Designing a nanobody against an actinomycete cupin

The chemical problem at this site is that greasy and charged groups lie side by side. The target, a cupin from Actinomycetes, presents β-strands bearing small and hydrophobic side chains, with acidic and basic residues scattered along them and in the neighboring loops. A binder has to cover nonpolar surface while accounting for any charges it takes out of water.

Target sequence: MTDSDAHDDGVILDDLLREAAADAAGALWRLTGDDRQLDANVVRLRPDATVAEHVEPDLDVLVVGLSGEGALRCAGTLHDLRPGVLRLLPRGAARGVSAGPDGVVYLTVHRRRPGLAIRPRP

Starting nanobody (VHH, 116 residues): EVQLQASGGGLVQAGGSLRLSCAASRSLTDPPYMGWYRQAPGKQRELVASISLFDRTRYPDSVKGRFAISRDNAENTVYLQMNSLKPEDTAVYYCNTRDFDQREFWGQGTQVTVSS

Predicted structure:
Amino acid sequence: MTDSDAHDDGVILDDLLREAAADAAGALWRLTGDDRQLDANVVRLRPDATVAEHVEPDLDVLVVGLSGEGALRCAGTLHDLRPGVLRLLPRGAARGVSAGPDGVVYLTVHRRRPGLAIRPRP
Amino acid sequence: EVQLQASGGGLVQAGGSLRLSCAASRSLTDPPYMGWYRQAPGKQRELVASISLFDRTRYPDSVKGRFAISRDNAENTVYLQMNSLKPEDTAVYYCNTRDFDQREFWGQGTQVTVSS
Repeated sequence: MTDSDAHDDGVILDDLLREAAADAAGALWRLTGDDRQLDANVVRLRPDATVAEHVEPDLDVLVVGLSGEGALRCAGTLHDLRPGVLRLLPRGAARGVSAGPDGVVYLTVHRRRPGLAIRPRP
Repeated sequence: EVQLQASGGGLVQAGGSLRLSCAASRSLTDPPYMGWYRQAPGKQRELVASISLFDRTRYPDSVKGRFAISRDNAENTVYLQMNSLKPEDTAVYYCNTRDFDQREFWGQGTQVTVSS
């Protein structure tokens, strides 16, 4: 049985946010499935919370604002993060998120990371 | 660090207006949020206005329609226009800014007293 038969390959955002615990934060939902080619996460940051600035060296990441508001820093430039914002974070650029006073919810999408390397390359 | 100087408080009759100013000691290049808070004696400090780098404003219902936050990036200054003041608005008003890492910098308070 693959995870494709469960809620994990899709979600209704309004239901997710309504049903989440009031203090739930972090990845509220993530795309699963053994054969998936993408990783996707719906992330909630609590009011005034941050994702510390970091570099993703290998993956371009699409960020989509879904609820609330915040600021997205990418390569030293601050950008708006709110419902309807779509922004590519290119690999190698430093990025972080700073949530606004009511918190922020956003989607991240990128190509699937390889799993832990248990089988070395040929 | 950033130092903030709030000014413009005073005594005013109910129905009157005041404009508070909050000047920064250094250029505010990338604060995601700036805000005004107030604290009346015996009460918790509460937000009365915030403005994002992208000019989105927020107000609690108690002041919505009466208070307006704005900023002047060239002067490194944030303003709070307070209209239709009520005795319930009596408090010490503080400005703050938060950098991207949510480190807060607070100004000295300025007293607003609204007489009935």

Numbering runs sequentially along each chain, not by an antibody scheme. Every structure here, and every gain or loss in binding, is calculated rather than measured.

At the start, the binder's Y33 in CDR1 rests against the target's G100 and P101. CDR2 lays L53 and F54 along the target's L78 to D80 stretch, while its R56 and R58 reach acidic groups. CDR3 contributes R98, F100 and Q102. Each mutant is made from, and compared with, the working design, meaning the best so far.

1. R to I at position 56 makes computed binding go down. This CDR2 arginine forms salt bridges with the target's E69 and D80, despite sitting near the target's positive R82. Isoleucine is short and uncharged, so it cannot replace those pairings, and the mutant has no reliably modelled placement.

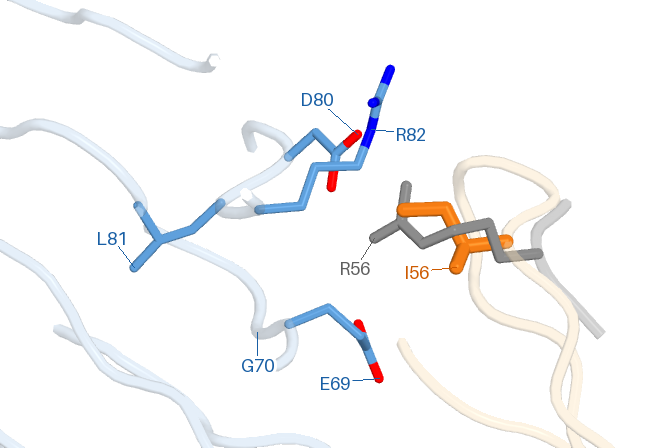
R to I at position 56 near the target's E69, D80 and R82, with the old side chain gray, the new one orange and target residues blue. Throughout, dashed lines are the polar contacts of just the one model drawn; the text counts only contacts that most of the models share.

2. Y to R at position 33 gives a better predicted binder. The tyrosine lay against the target's G100 and P101; arginine keeps the P101 contact and adds a salt bridge to the target's D48. The binder's R58, R98 and F100 each lose a little packing, but the new charge pair apparently outweighs that. R33 joins the working design.

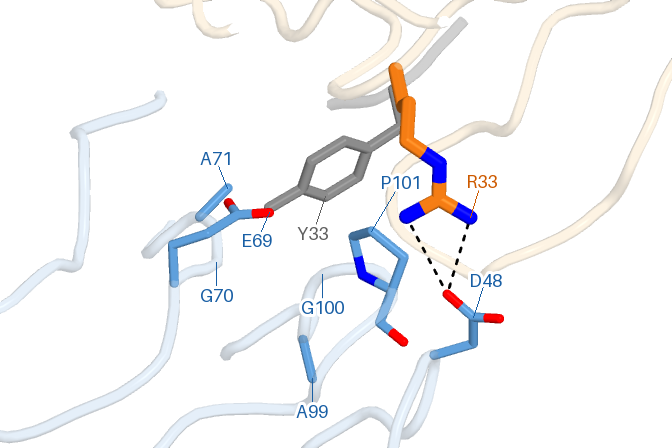
Y to R at position 33, with the target's D48, G100 and P101.

3. R to K at position 56 is computed to be unfavorable. Lysine still touches the target's E69, but the salt bridges to E69 and D80 disappear, and a new contact between the binder's D30 and the target's L78 does not compensate. Charge alone seems insufficient: arginine's broad guanidinium can span neighboring carboxylates more easily than lysine's compact amine.

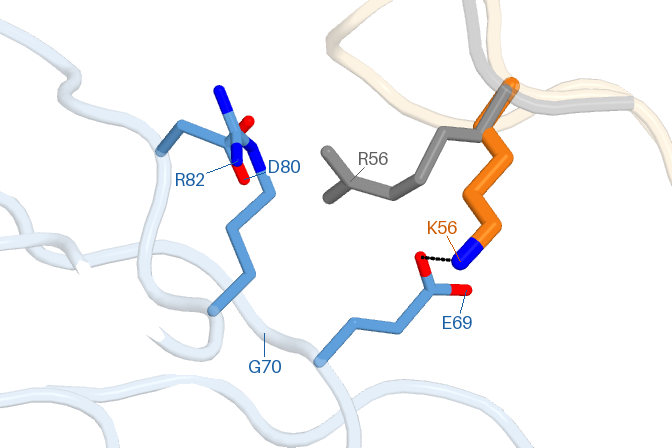
R to K at position 56 beside the target's E69, D80 and R82.

4. With F to H at position 100, computed binding goes down sharply. This CDR3 phenylalanine lies across the target's strands, touching A71, R73, L78 and G96 to S98, with a backbone hydrogen bond to S98. The histidine mutant finds no convincing binding arrangement. A smaller, more polar ring probably covers this largely nonpolar patch poorly and costs more to dehydrate.

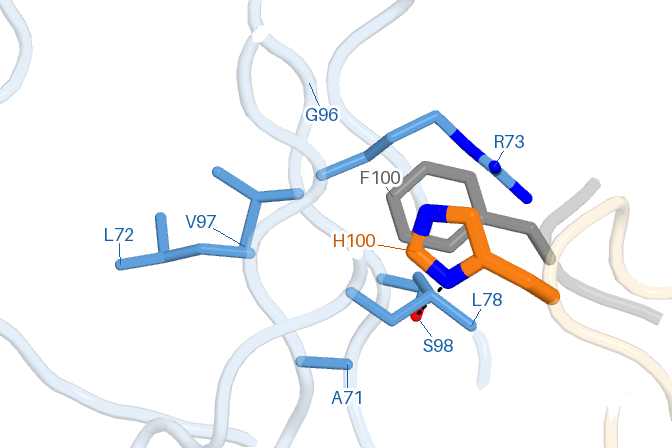
F to H at position 100 among the target's A71, R73, L78 and G96 to S98.

5. Q to K at position 102 yields a poorer predicted binder. The CDR3 glutamine hydrogen-bonds to the target's S98 and to the backbone of its D48 and A99. Lysine keeps the S98 and A99 bonds, but trades the D48 backbone bond for a salt bridge. The binder's R33 and R98 already pair with that aspartate, so another cation may add less than a well-placed neutral amide.

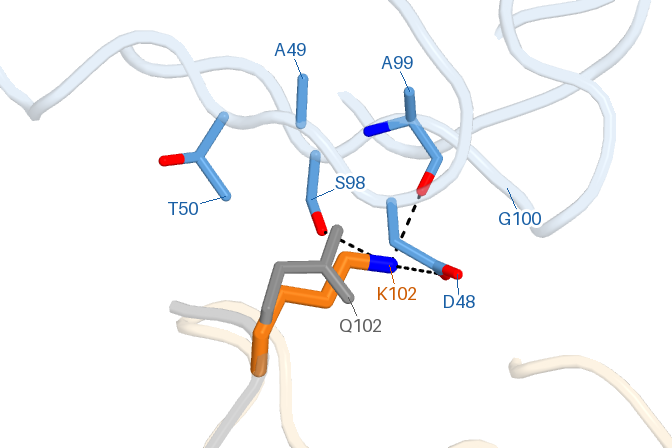
Q to K at position 102, with the target's D48, T50, S98 and A99.

6. R to Y at position 33 together with F to M at position 54 is computed to be strongly unfavorable. The first substitution gives up R33's bridge to the target's D48; the second removes a CDR2 ring lying against the target's A71, H79 and D80. No dependable complex emerges. Since the starting design held its interface with Y33, methionine likely adds to the damage, though it is not tested alone.

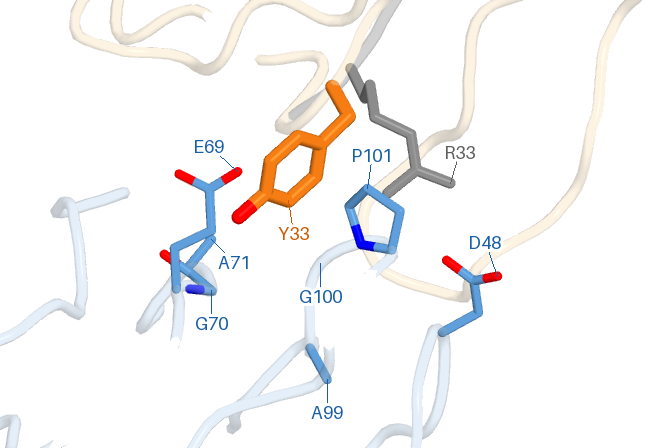
R to Y at position 33 near the target's D48, G100 and P101.

7. Combining D to N at position 99 with Q to M at position 102 sends computed binding down. The binder's D99 only grazed the target's S98, and asparagine makes no lasting contact. Methionine touches the target's D48 but loses glutamine's hydrogen bonds and its contact with the target's T50. That loss is the likelier cause, although the substitutions are not separated.

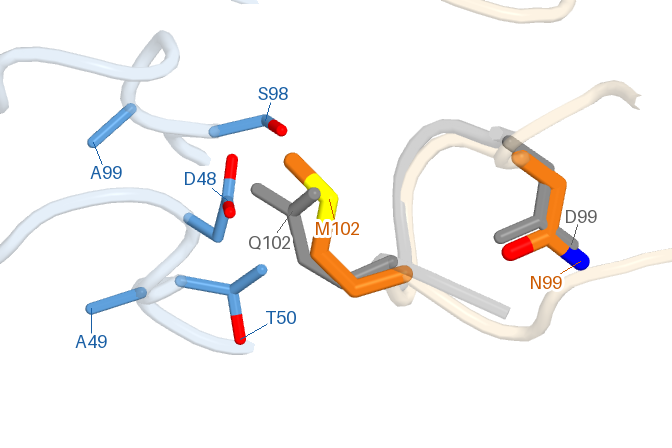
Q to M at position 102 and D to N at position 99, with the target's D48, T50, S98 and A99.

8. F to W at position 54 plus R to Y at position 98 makes a much poorer predicted binder. Its position on the target becomes uncertain. Tryptophan may be too bulky for F54's place by the target's A71, H79 and D80, and tyrosine cannot reproduce R98's salt bridge to the target's D48. Either could be responsible.

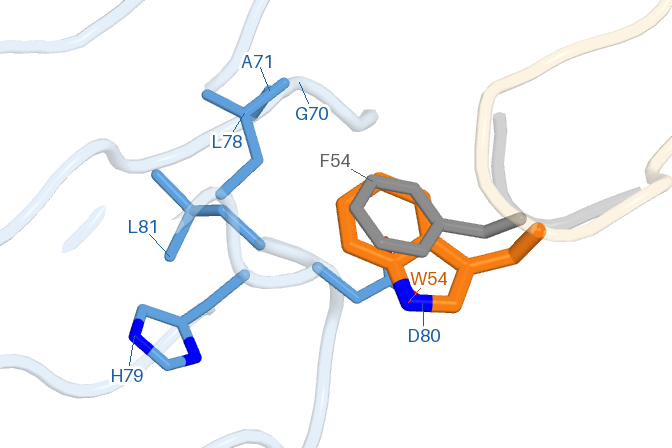
F to W at position 54, overlaid on the earlier design's pose, near the target's A71, H79 and D80.

9. Computed binding goes down with R to W at position 56 and R to K at position 58. Tryptophan leans on the target's E69 and R82 but gives up the salt bridges to E69 and D80. K58, like the arginine before it, touches the target's P101 and pairs with its D102. The contacts therefore point toward position 56, without clearing K58.

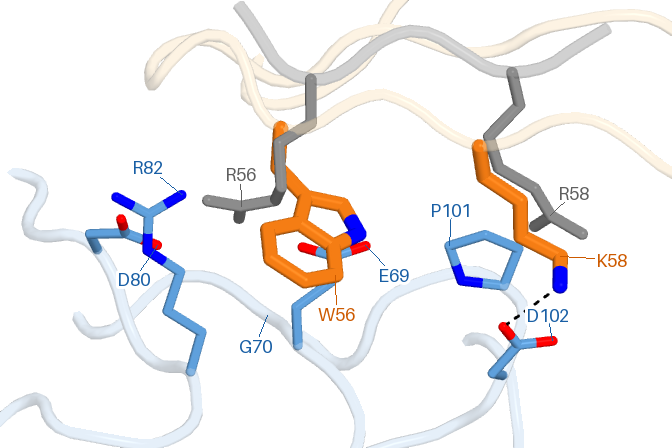
R to W at position 56 and R to K at position 58, with the target's E69, D80, R82, P101 and D102.

10. P to A at position 32, paired with F to H at position 54, is computed to be very unfavorable. The mutant has no trustworthy docked structure. P32 only brushed the target's A71 and S98, though proline may also shape CDR1. Histidine makes the ring against the target's A71, H79 and D80 more polar, a plausible cost that cannot be separated from the loop change.

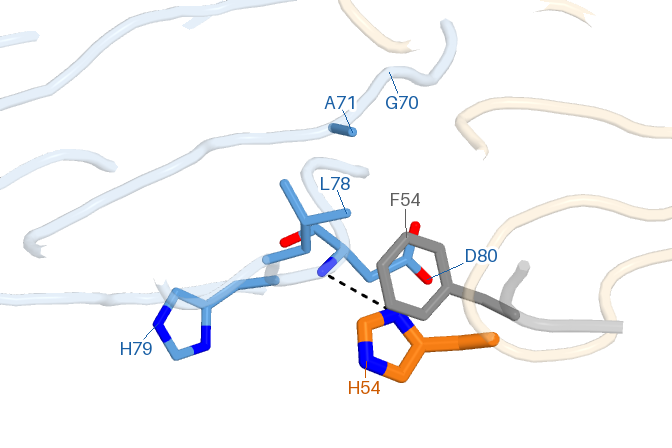
F to H at position 54 beside the target's A71, H79 and D80.

11. F to K at position 54, on its own, drives computed binding far down. One might expect lysine to pair with the target's nearby D80, but no well-defined complex forms. The inference is that this spot needs a flat hydrophobic face against the target's A71, H79 and D80 more than it needs a charge.

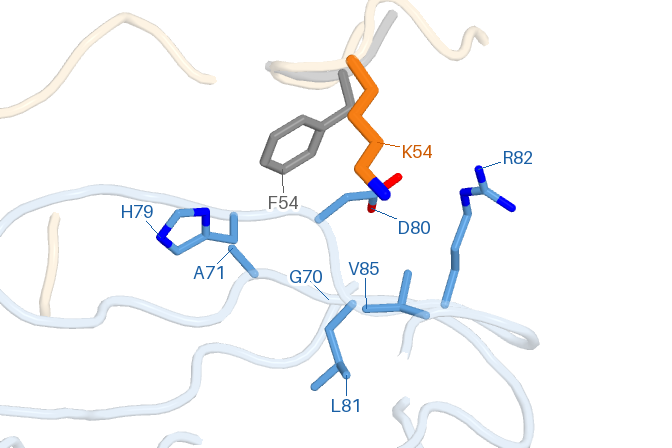
F to K at position 54, superposed on the earlier design's pose, with the target's A71, H79, D80 and R82.

12. F to D at position 100 with Q to K at position 102 produces a far poorer predicted binder. It loses any clear placement, whereas K102 alone kept one in mutant 5, which implicates the aspartate. Even with the target's R73 nearby, a small carboxylate seems a poor replacement for a ring covering the target's A71, L78 and V97.

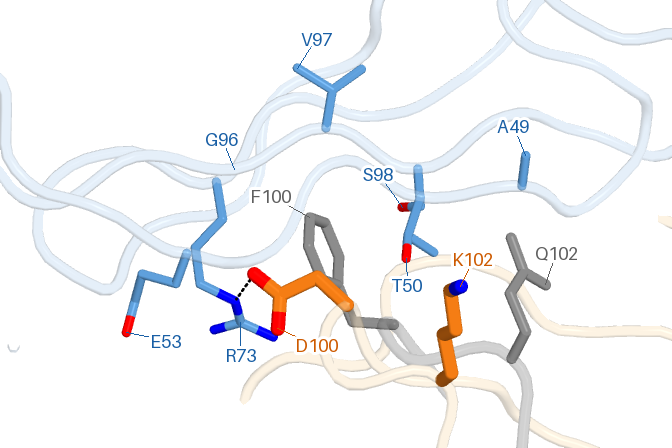
F to D at position 100 and Q to K at position 102, near the target's T50, R73, V97 and S98.

13. R to Y at position 56 is computed to be unfavorable. Tyrosine lies against the target's E69 and R82, and the binder's R58 gains packing with the target's D102, but arginine's bridges to the target's E69 and D80 are gone. Relieving the like-charge approach to R82 apparently does not repay that loss.

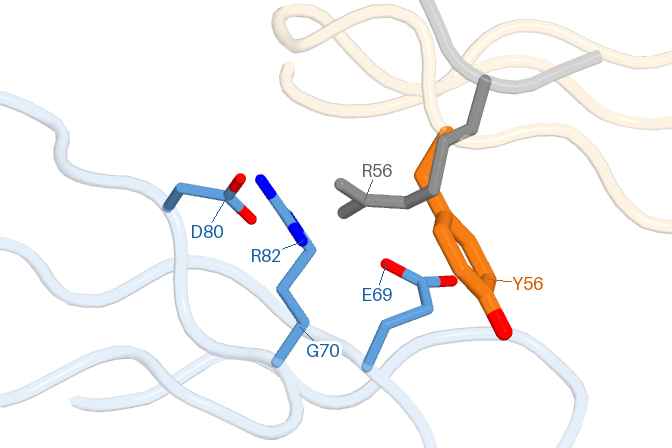
R to Y at position 56 next to the target's E69, D80 and R82.

14. When R to L at position 33 accompanies R to S at position 56, computed binding goes down steeply. Neither new side chain can form a salt bridge, so the pairings with the target's D48 on one side and its E69 and D80 on the other are given up together. The model no longer settles on a binding mode, and each substitution's share is unknown.

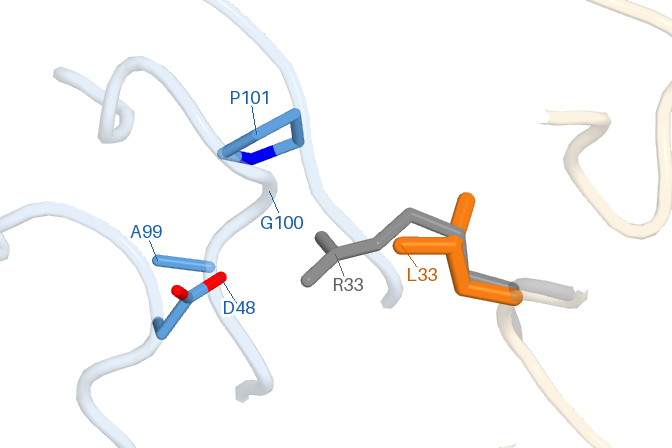
R to L at position 33, laid over the earlier design's pose, with the target's D48, G100 and P101.

15. F to Y at position 54 and R to H at position 98 together make a much poorer predicted binder. No reliable interface remains to inspect. Tyrosine adds a hydroxyl near the target's A71, H79 and D80, while histidine, short and mostly neutral, is unlikely to keep R98's bridge to the target's D48. This pair cannot show whether Y54 alone would be tolerated.

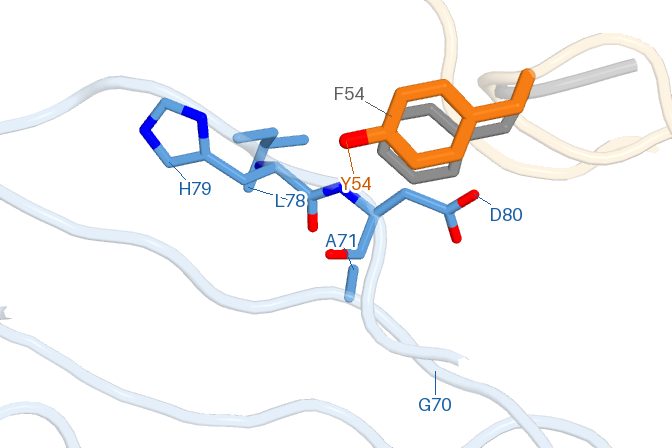
F to Y at position 54, overlaid on the earlier design's pose, by the target's A71, H79 and D80.

16. R to E at position 33 is computed to be severely unfavorable. A carboxylate replaces the cation that paired with the target's D48, and the complex becomes ill-defined. Repulsion is the natural reading, and it fits the predicted order at this position: positive arginine, then neutral tyrosine, then negative glutamate.

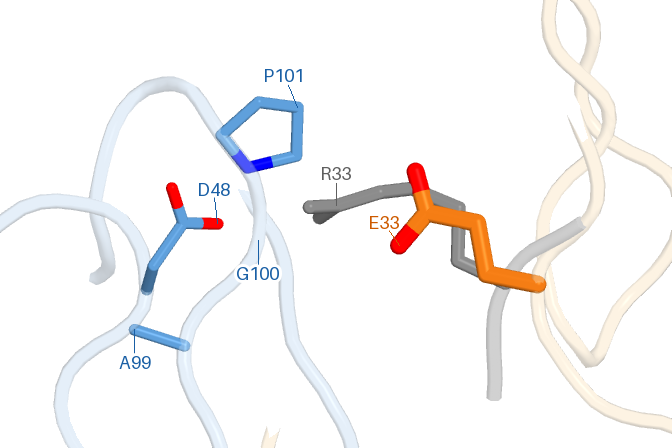
R to E at position 33, with the target's D48, G100 and P101.

17. L to F at position 53 makes computed binding go up. Leucine in this CDR2 position touched only the target's L78, while phenylalanine also reaches its A71 and S98, probably covering more of the strand surface. The binder's D30 gains a salt bridge to the target's R73, its R33 shifts from the target's P101 to G100, and its R56 loses packing against the target's E69. F53 stays in the working design.

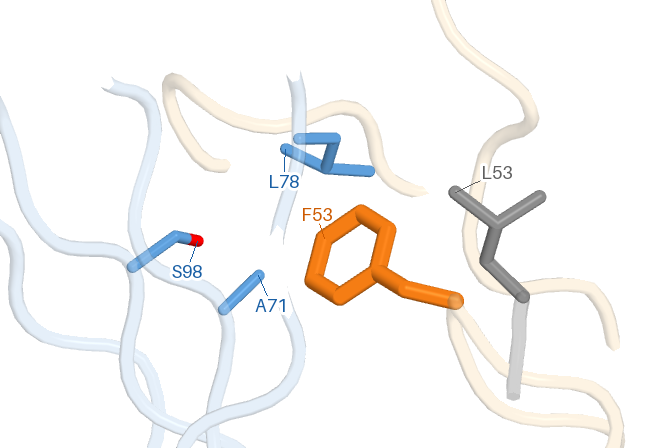
L to F at position 53 against the target's A71, L78 and S98.

18. R to K at position 56, now alongside F53, gives a poorer predicted binder. Here lysine does pair with the target's E69, but the bridge to D80 is lost, and the binder's F53 slips off the target's S98. As in mutant 3, lysine seems unable to serve the neighboring carboxylates at once.

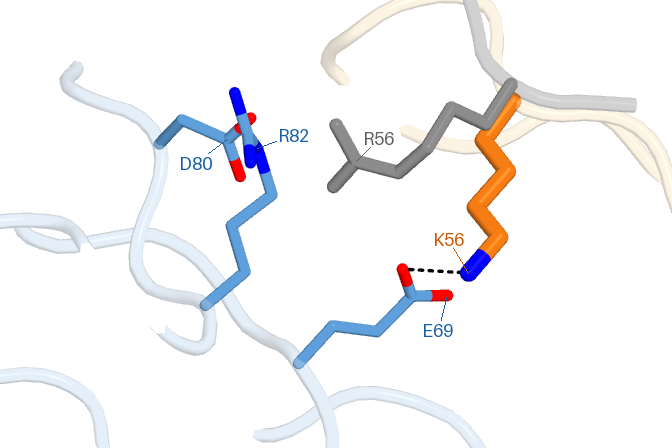
R to K at position 56, with the target's E69, D80 and R82.

19. P to F at position 31 with P to T at position 32 is computed to be favorable. Proline's faint contact at 31 with the target's L78 disappears, while T32 grazes the target's A71 and L78, where P32 had no steady contact. The binder's R33 returns from the target's G100 to P101, and R56 regains packing with the target's E69. However, the binder's D30 loses its bridge to the target's R73, and F53 leaves the target's A71. These contacts do not explain the gain; removing the prolines may let CDR1 settle differently. Both substitutions enter the working design.

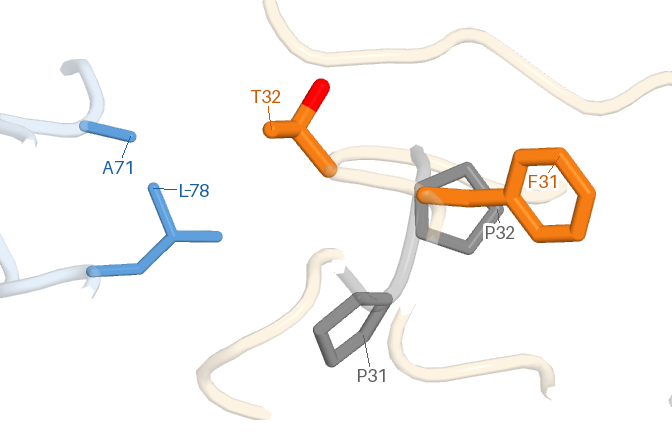
P to T at position 32 and P to F at position 31, near the target's A71 and L78.

Mutant 19 is the best design overall. It carries F31, T32, R33 and F53, is a far better predicted binder than the start, and has a confidently modelled interface.

Final sequence: EVQLQASGGGLVQAGGSLRLSCAASRSLTDFTRMGWYRQAPGKQRELVASISFFDRTRYPDSVKGRFAISRDNAENTVYLQMNSLKPEDTAVYYCNTRDFDQREFWGQGTQVTVSS

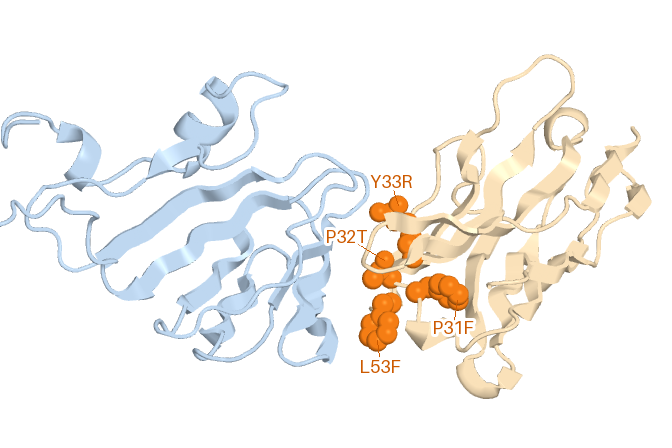
The final complex, with the target pale blue, the binder pale orange and side chains that differ from the start as orange spheres.

So what does this target want? The predictions favor an aromatic center on the binder: F100 across the target's A71, R73, L78 and G96 to S98, F54 along its A71 and L78 to D80, and F53 on its L78. Around that center they favor arginines facing acids, with R33 and R98 at the target's D48, R56 at its E69 and D80, and R58 at its D102. The evidence is firmest for positions 33 and 56, since 58 and 98 change only in pairs. Binder position 102 does best with glutamine, whose neutral amide bonds to the target's backbone and S98. F31 and T32 are supported only as a pair.

The predictions argue against polar or charged replacements for the binder's F54 and F100, an acid at 33, and trading R56 for lysine or an uncharged side chain. They also caution against judging by a new salt bridge alone, as lysine at 102 gains one and still lowers computed binding.